Substitutions in an antibody Fv designed against an acylphosphatase-like protein

The target was an acylphosphatase-like domain-containing protein from Entelegynae.

Target sequence: MRGREIIVWRTPRRSWETMESRALPVLVQVDFEVFGDLQGVSFVQHAKTLADRIGVRGWIKLTFYGTAIGQIQGEKEKVDEMALWLRHTGCPRSRIHYVDFQNWRVTDGFEYRKFSARV

Starting Fv, with VH and VL each numbered sequentially: VH: QVQLQESGPGLVKPSETLSVTCTVSGGSVIGKVVFWGWIRQPPGKGLEWIGSIPYYGITRYNPSLKSRVTISVDTSKNQFSLKLSSVTAADTAVYYCARESLGDDDPFQSPNPKLISHWGQGTLVTVSS VL: DIQMTQSPSTLSASVGDSVTITCRASQSVYSELAWYQQKPGKAPKLLIYKASTLQSGVPSRFSGSGSGTEFTLTISSLQPDDFATYYCQQYFFRPWTFGQGTKLEIK

The two are predicted to dock like this:
């Protein structure tokens, strides 16, 4: 049997994709520690402002060492956006040297109601 | 010019604790944007990250090994160490110490990638009766 | 954990050939991907970091590309010294995870 076209039967993309998007968003959660020049620039408040705007939940706090630690959770795309901000952008006058992400996981629901700046 | 050298017993009995020490030369274990890591490789197999310890901040462990692993730093000897408890034959591997670079000194660039730029030579630890 | 899948597991080629090794991540690692070369009895050696940046001292015949979930290592004009096993590694989320390796053999 020489070459023949392979027809792969699939669920209609529009109906399947629409139902999946509405019913079961992929929720993720990750822990982080930000290393850099974060003092005196309102880093924690800028992080809260972004998280509230894009719908990411969790918490952030400055450590005694001058790092920022916390957790972010939400829809995968939004957590990815927040993670990119933590790693590459930061807030005005901050300097991000490194962001350590750990304990990444898919979750069944939210652990937090909002994004909190902790003391 | 940073160099890493593993040392420790090459043979460990089952159920005992595996211990490896890494001596750092050409630089200091005290660094703000550096983690000191351990990676292992069973003979003929792939690489597994065990854990990393920063000078300051929180030590990181691979969740698969966290209950059995301890990593520590001795700044007076410029060394960091790995202990892995309750070993079995599955823990037989070459153990590498590593320097994980965390950041870049350039304030106008994205953070430097977290990469393992320096490896020790590796030391085989065999778990056998 | 982010799973890293390399293909092929073994690759045979002749001196002078160009070869490509692929690495796929189970989720986006952006550009936080490194390539290592390992020869028997030796520690891995960093070749490429940040997906495409060549480590100092590595010959220019090595190159990397990709972002997100799909990455390639290309070795052009293969030399005898390039016999080795190659590993990709993501370093965006801990735990750091490695591909299973690609053994490059000369025909």
């Amino acid at each position: 049997m020489r070459g023949r076209e392979i027809i792969v039967w699939r669920t209609p993309r529009r109906s399947w994709e629409t139902m999946e998007s509405r019913a079961l968003p992929v929720l993720v959660q990750v822990d982080f520690e930000v290393f850099g020049d974060l003092q005196g620039v309102s880093f924690v408040q800028h992080a809260k402002t972004l998280a509230d705007r894009i719908g990411v939940r969790g918490w952030i706090k400055l450590t005694f060492y001058g790092t920022a630690i916390g957790q972010i959770q939400g829809e995968k795309e939004k957590v990815d956006e927040m993670a990119l901000w933590l790693r590459h952008t930061g807030c005005p006058r901050s300097r991000i040297h490194y962001v350590d992400f750990q304990n990444w996981r898919v979750t069944d629901g939210f652990e937090y109601r909002k994004f909190s700046a902790r003391v | 010019q940073v160099q890493l050298q593993e040392s420790g017993p090459g043979l460990v009995k089952p159920s005992e604790t595996l211990s490896v020490t890494c001596t750092v030369s050409g630089g200091s274990v005290i660094g703000k944007v550096v983690f000191w890591g351990w990676i292992r490789q069973p003979p003929g197999k792939g690489l597994e990250w065990i854990g990393s310890i920063p000078y300051y901040g929180i030590t990181r462990y691979n969740p698969s090994l966290k209950s059995r692993v301890t990593i520590s730093v001795d700044t007076s000897k410029n060394q960091f160490s790995l202990k892995l408890s309750s070993v079995t034959a599955a823990d037989t591997a070459v153990y590498y110490c590593a320097r994980e670079s965390l950041g870049d000194d350039d304030p106008f660039q994205s953070p430097n990638p977290k990469l393992i730029s320096h490896w020790g030579q590796g030391t085989l630890v065999t778990v056998s009766s | 954990d982010i799973q890293m899948t390399q293909s092929p597991s073994t690759l045979s080629a002749s001196v002078g050939d160009s070869v490509t090794i692929t690495c796929r991540a189970s989720q986006s690692v952006y550009s936080e991907l490194a390539w290592y070369q390992q020869k028997p009895g030796k520690a891995p050696k960093l070749l490429i970091y940040k997906a495409s940046t060549l480590q100092s001292g590595v010959p220019s015949r090595f190159s990397g590309s990709g972002s997100g979930t799909e990455f390639t290592l290309t070795i052009s004009s293969l030399q005898p010294d390039d016999f080795a096993t190659y590993y990709c590694q993501q370093y965006f989320f801990r735990p750091w995870t490695f591909g299973q390796g690609t053994k490059l053999e000369i025909k």

All structures were computed, and the effects on binding are predictions that no experiment has checked.

Step 1. VH N112K replaced a CDR-H3 asparagine that had no persistent contact with the target. The variant was predicted to bind about on par with the starting design, which remained the incumbent. Lysine found no lasting partner either, which probably explains why the added charge mattered so little.

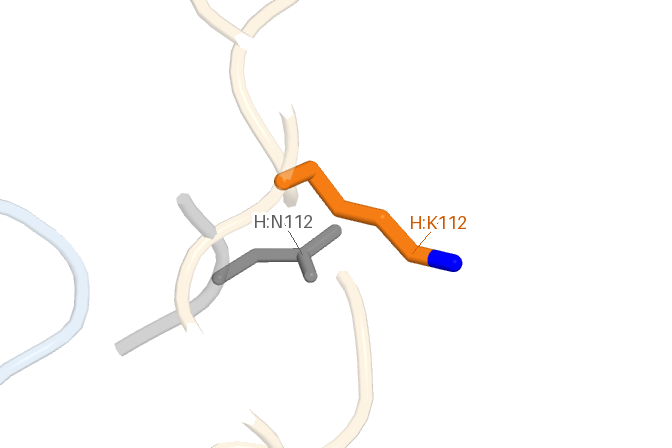
VH N112K, with the old side chain gray and the new one orange; target residues, blue in other close-ups, are too distant to appear. Throughout, dashed lines are the polar contacts of just the one model drawn; a bond that most other predictions lack is treated as absent in the text.

Step 2. VL Y30F and VL F93Y were made together. In CDR-L1, Y30 had grazed target D80, while F93 in CDR-L3 lay against target F101 and W104. The variant probably bound more strongly, according to the models, and became the incumbent. VL F30 settled against target D80 and L84, and VL Y93 added target V30 to its aromatic neighbours. Fuller nonpolar packing may explain the gain, though neither substitution could be credited alone.

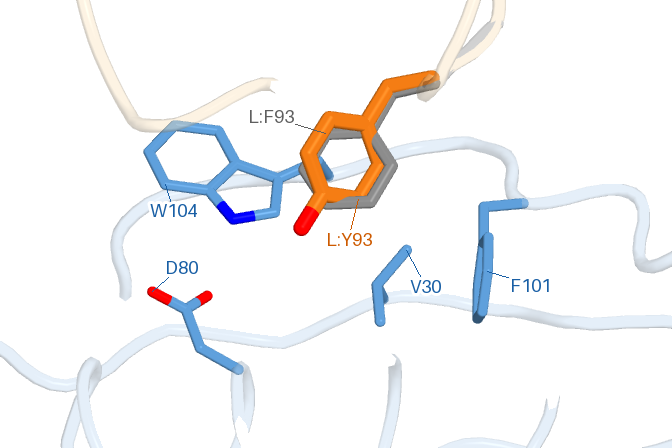
VL F93Y beside target V30, D80, F101 and W104.

Step 3. VH R60E reversed the charge of a CDR-H2 arginine that formed salt bridges with target E33 and D100 and touched Q102. Recognition of the target was expected to deteriorate sharply, and the incumbent stood. The complex could not be modelled reliably, but a carboxylate between two acidic residues would plausibly turn attraction into repulsion.

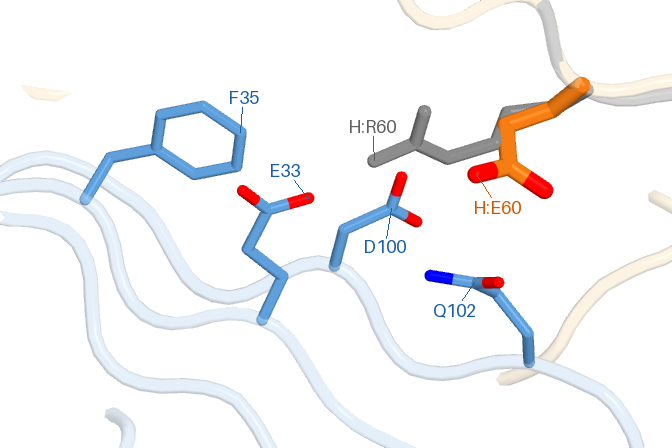
VH R60E, laid onto the earlier design's pose, with target E33, F35, D100 and Q102.

Step 4. VH Y56E removed a CDR-H2 ring that rested on target F35. The incumbent was predicted to be outperformed as a binder, and the substitution was kept. The glutamate lay against target Y65, while VH P54 took up contact with target F35, and VH I58 gained packing and a backbone hydrogen bond with target E33. The benefit may therefore have come from a better seating of the whole loop.

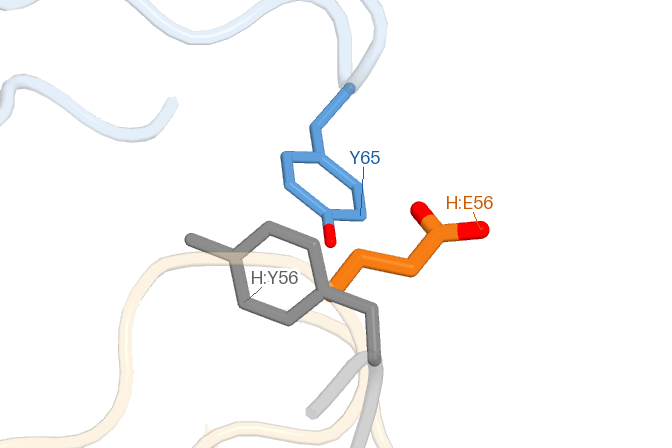
VH Y56E near target Y65, with the old binder laid onto the new pose.

Step 5. VH R60N and VL R94H replaced two arginines that each formed a salt bridge with target D100. The first also paired with target E33; the second touched target F101 and Q102 and made main-chain hydrogen bonds with F101 and N103. Modelled binding was severely compromised, and the pair was discarded. Both new residues hydrogen-bonded to target D100, but their salt bridges and the bond to target N103 were gone. Largely neutral polar groups were apparently poor replacements for positive charge here.

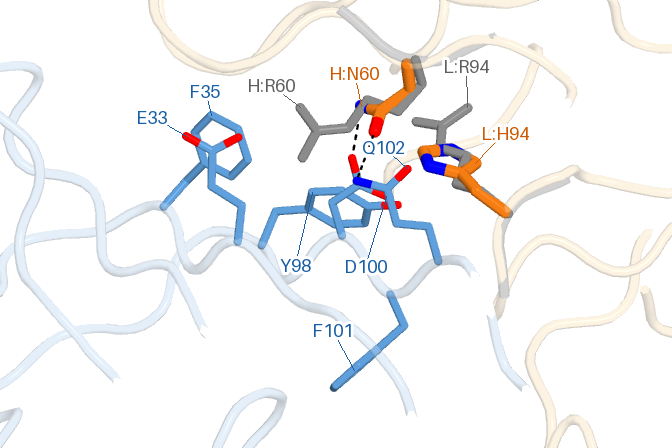
VL R94H and VH R60N among target E33, F35, Y98, D100, F101 and Q102.

Step 6. VL Y93M exchanged the ring lying against target V30, F101 and W104 for a flexible thioether. Much weaker binding was predicted than for the incumbent, which was retained. Methionine reached both aromatic residues but missed target V30, and VL F92 lost target R87. New contacts with target H97 and Y98 formed elsewhere. A broad, rigid ring probably filled this patch better and helped hold CDR-L3 in place.

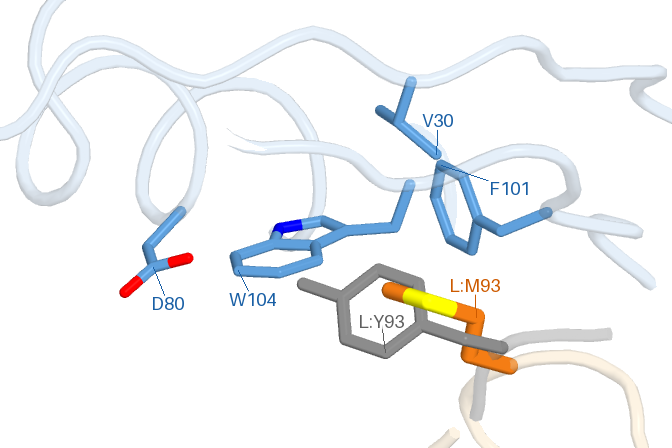
VL Y93M with target V30, D80, F101 and W104.

Step 7. VH R60K kept the positive charge at the position bridging target E33 and D100. The variant was computed to bind more strongly and became the incumbent. Lysine retained the salt bridge to target E33 alone and lay along D100 and Q102, while VL F92 lost contact with target A83. These contacts did not readily explain the gain.

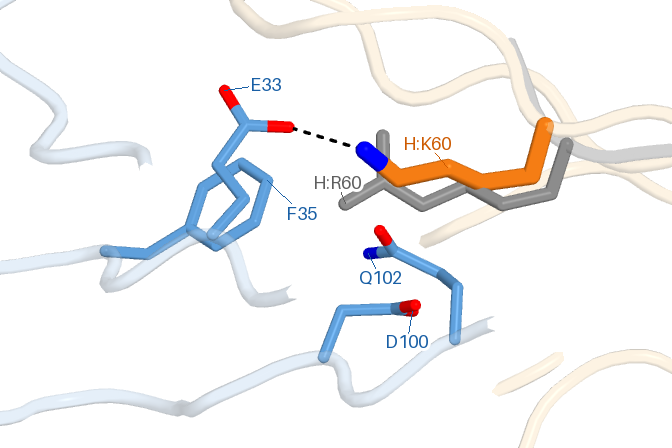
VH R60K with target E33, F35, D100 and Q102.

Step 8. VL F92A and VL R94T shortened two CDR-L3 side chains. The phenylalanine had leaned on target R87 and F101, and the arginine had paired with target D100 and touched Q102. Predicted recognition deteriorated greatly, so neither was kept. Alanine only brushed target F101, and threonine preserved just the main-chain bonds. The binder shifted, and VH K60 gained a salt bridge to target D100. Backbone pairing seemed insufficient once both larger side chains were gone.

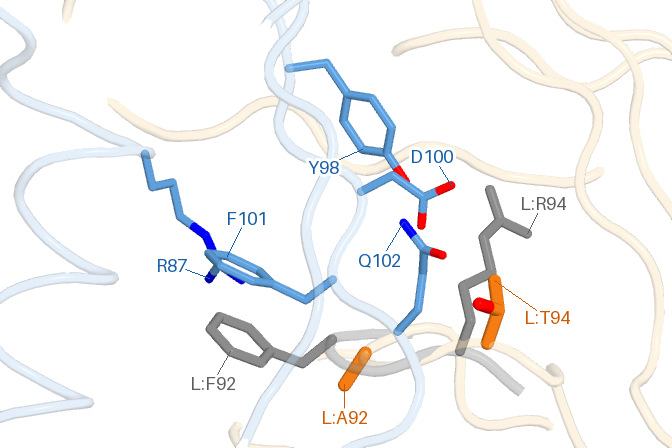
VL R94T and VL F92A with target R87, Y98, D100, F101 and Q102.

Step 9. VH G57I put a branched side chain where glycine had lightly touched target E33, F35 and Y65. The incumbent was predicted to remain by far the better binder. Isoleucine made no lasting contact, and the binder moved. VH P54 left target F35, VH E56 left target Y65, and VH I58 lost its backbone bond to target E33. Glycine probably allowed a close approach or loop shape that isoleucine could not.

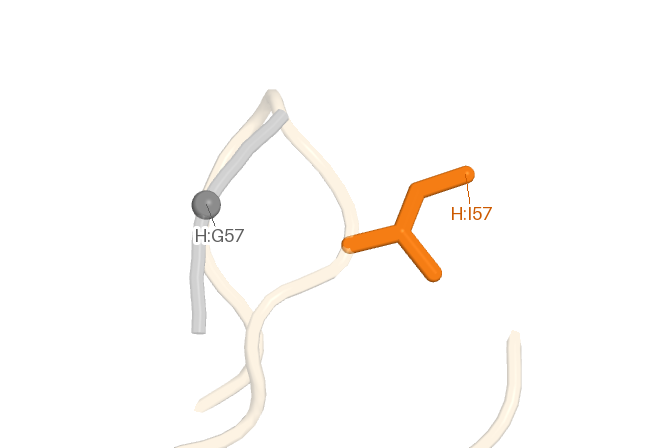
VH G57I, with the old binder laid onto the new pose and no target residue near enough to draw.

Step 10. VH I58Y and VH P111Y introduced two tyrosines. The isoleucine had contacted target E33 and I69, and the CDR-H3 proline had rested on target H88. Binding was expected to improve, and both were carried forward. VH Y58 kept the earlier contacts and extended to target T63 and Y65. VH Y111 lay across target R87, I96, H97 and Y98, hydrogen-bonding to R87 and the V99 backbone, while VH N112 paired main chains with target H97. Either ring, or both, could have helped by enlarging the interface.

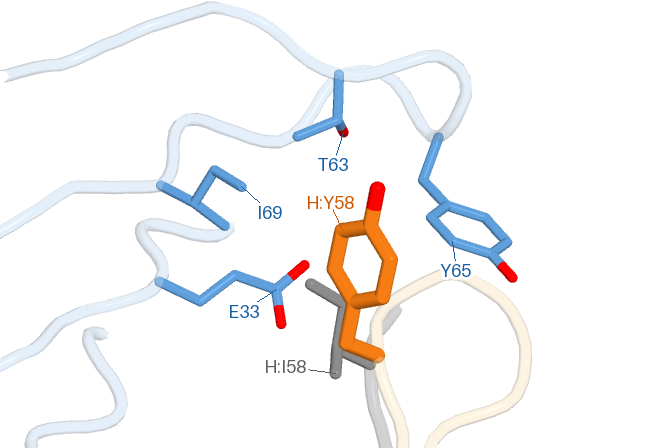
VH I58Y with target E33, T63, Y65 and I69.

Step 11. VH G57R placed a long, cationic side chain at the glycine skirting target E33, F35 and Y65. The variant was predicted to show weaker binding than the incumbent and was dropped. Arginine reached target Y65 but made no salt bridge with E33. The same neighbouring CDR-H2 contacts were lost as in step 9, again suggesting that a side chain here unseated the loop.

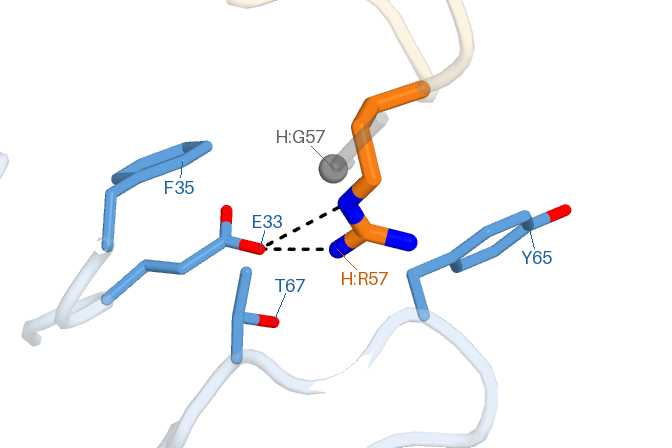
VH G57R with target E33, F35, Y65 and T67.

Step 12. VL F30W enlarged a ring that by then only skimmed target D80 and L84, and VL R94K changed the cation paired with target D100. The variant bound much less strongly in the prediction, leaving the incumbent in place. Tryptophan rested on target D80 and lysine reproduced the arginine's contacts, but VH Y111 traded its packing on target I96, H97 and Y98 for H88. That indirect loss may have been the cost, although it could not be assigned to either substitution.

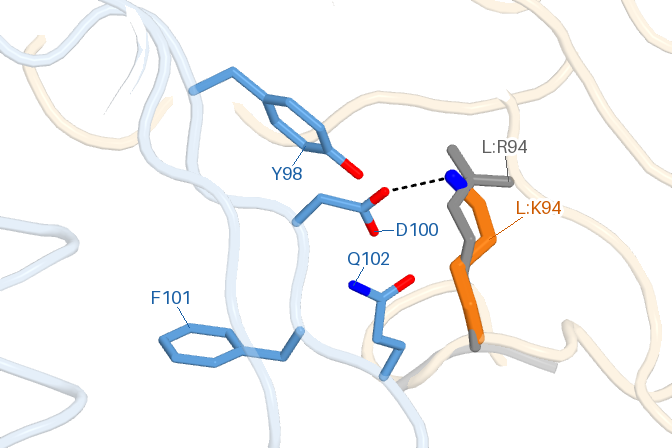
VL R94K with target Y98, D100, F101 and Q102.

Step 13. VH K60R and VH Y111P restored two starting residues, replacing the lysine paired with target E33 and the tyrosine spanning target R87 and I96 to V99. Recognition was expected to decline, and the incumbent stayed. Arginine again bridged target E33 and D100, but proline touched only target I96, and VH N112 lost its bond to target H97. The result was consistent with a useful role for the tyrosine, though step 7 suggested that the arginine also contributed to the decline.

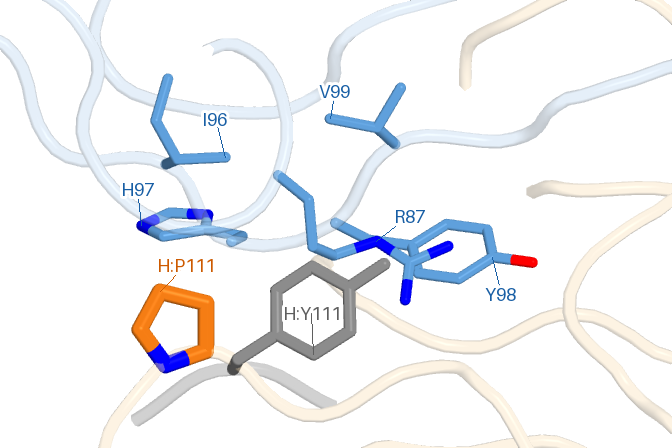
VH Y111P with target R87, I96, H97, Y98 and V99.

Step 14. VL F92W enlarged the ring lying against target R87 and F101. The incumbent was computed to be the better binder and was kept. Tryptophan preserved both contacts and added target L84, so the contacts alone did not account for the loss. The bulkier indole may have fitted less comfortably.

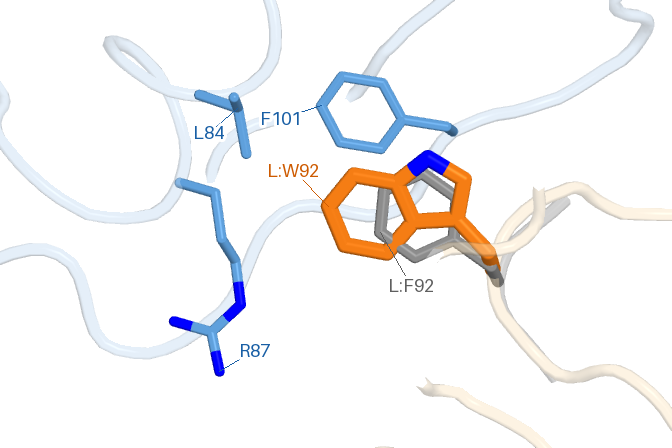
VL F92W with target L84, R87 and F101.

Step 15. VH F35Y added a hydroxyl to the CDR-H1 ring touching target F35 and Y98, and VH G57A added a methyl group near target E33, F35 and Y65. Predicted binding was badly compromised, and the pair was rejected. Tyrosine kept target Y98 and hydrogen-bonded to D100 but left target F35, which the alanine now touched. VH P54 also lost target F35, and VH Y111 lost target I96 and V99. Earlier steps cast suspicion on the alanine, but the two effects were not separated.

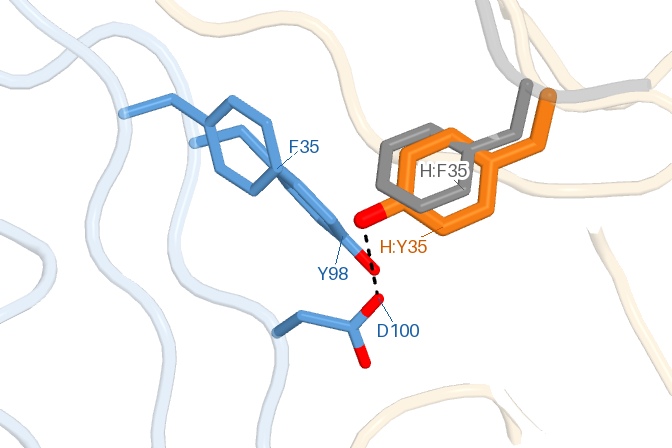
VH F35Y with target F35, Y98 and D100.

The best design was the incumbent from step 10, which was predicted to bind far better than the start. It carried VH Y56E, I58Y, R60K and P111Y, together with VL Y30F and F93Y.

Final Fv: VH: QVQLQESGPGLVKPSETLSVTCTVSGGSVIGKVVFWGWIRQPPGKGLEWIGSIPYEGYTKYNPSLKSRVTISVDTSKNQFSLKLSSVTAADTAVYYCARESLGDDDPFQSYNPKLISHWGQGTLVTVSS VL: DIQMTQSPSTLSASVGDSVTITCRASQSVFSELAWYQQKPGKAPKLLIYKASTLQSGVPSRFSGSGSGTEFTLTISSLQPDDFATYYCQQYFYRPWTFGQGTKLEIK

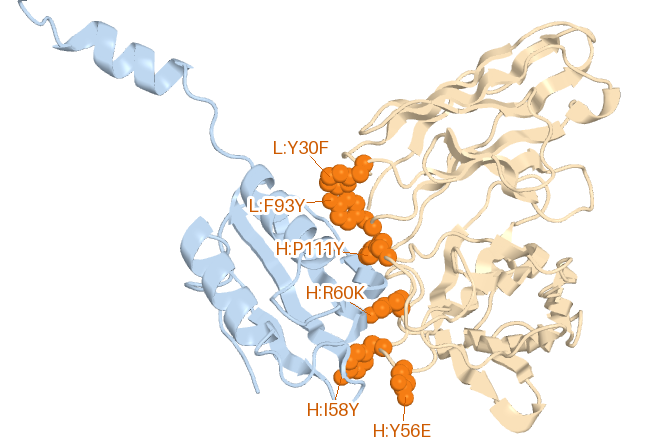
The final complex, with the target pale blue, the binder pale orange and the side chains that differ from the start shown as orange spheres.

The predictions favoured positive charge facing target E33 and D100, supplied by lysine at VH 60 and arginine at VL 94. They also favoured main-chain pairing along the target segment from H97 to N103, through VH N112 and VL R94. Aromatic rings carried much of the remaining interface: VL Y93 on target V30, F101 and W104, VL F92 on target R87 and F101, and VH F35 on target F35 and Y98. Tyrosines at VH 58 and 111, favoured as a pair, extended coverage around target Y65 and across target R87 and I96 to V99. In CDR-H2, glutamate was preferred to tyrosine at VH 56, and glycine at VH 57 was best left alone.

The changes to avoid were an acid at VH 60, removal of both cations, loss of the ring at VL 93 and added bulk at VH 57 or VL 92. Every replacement of VL R94 also fared poorly, though each came with a second substitution. An extra contact did not ensure better predicted binding, particularly when it came at the expense of those already made by CDR-H2 or CDR-H3.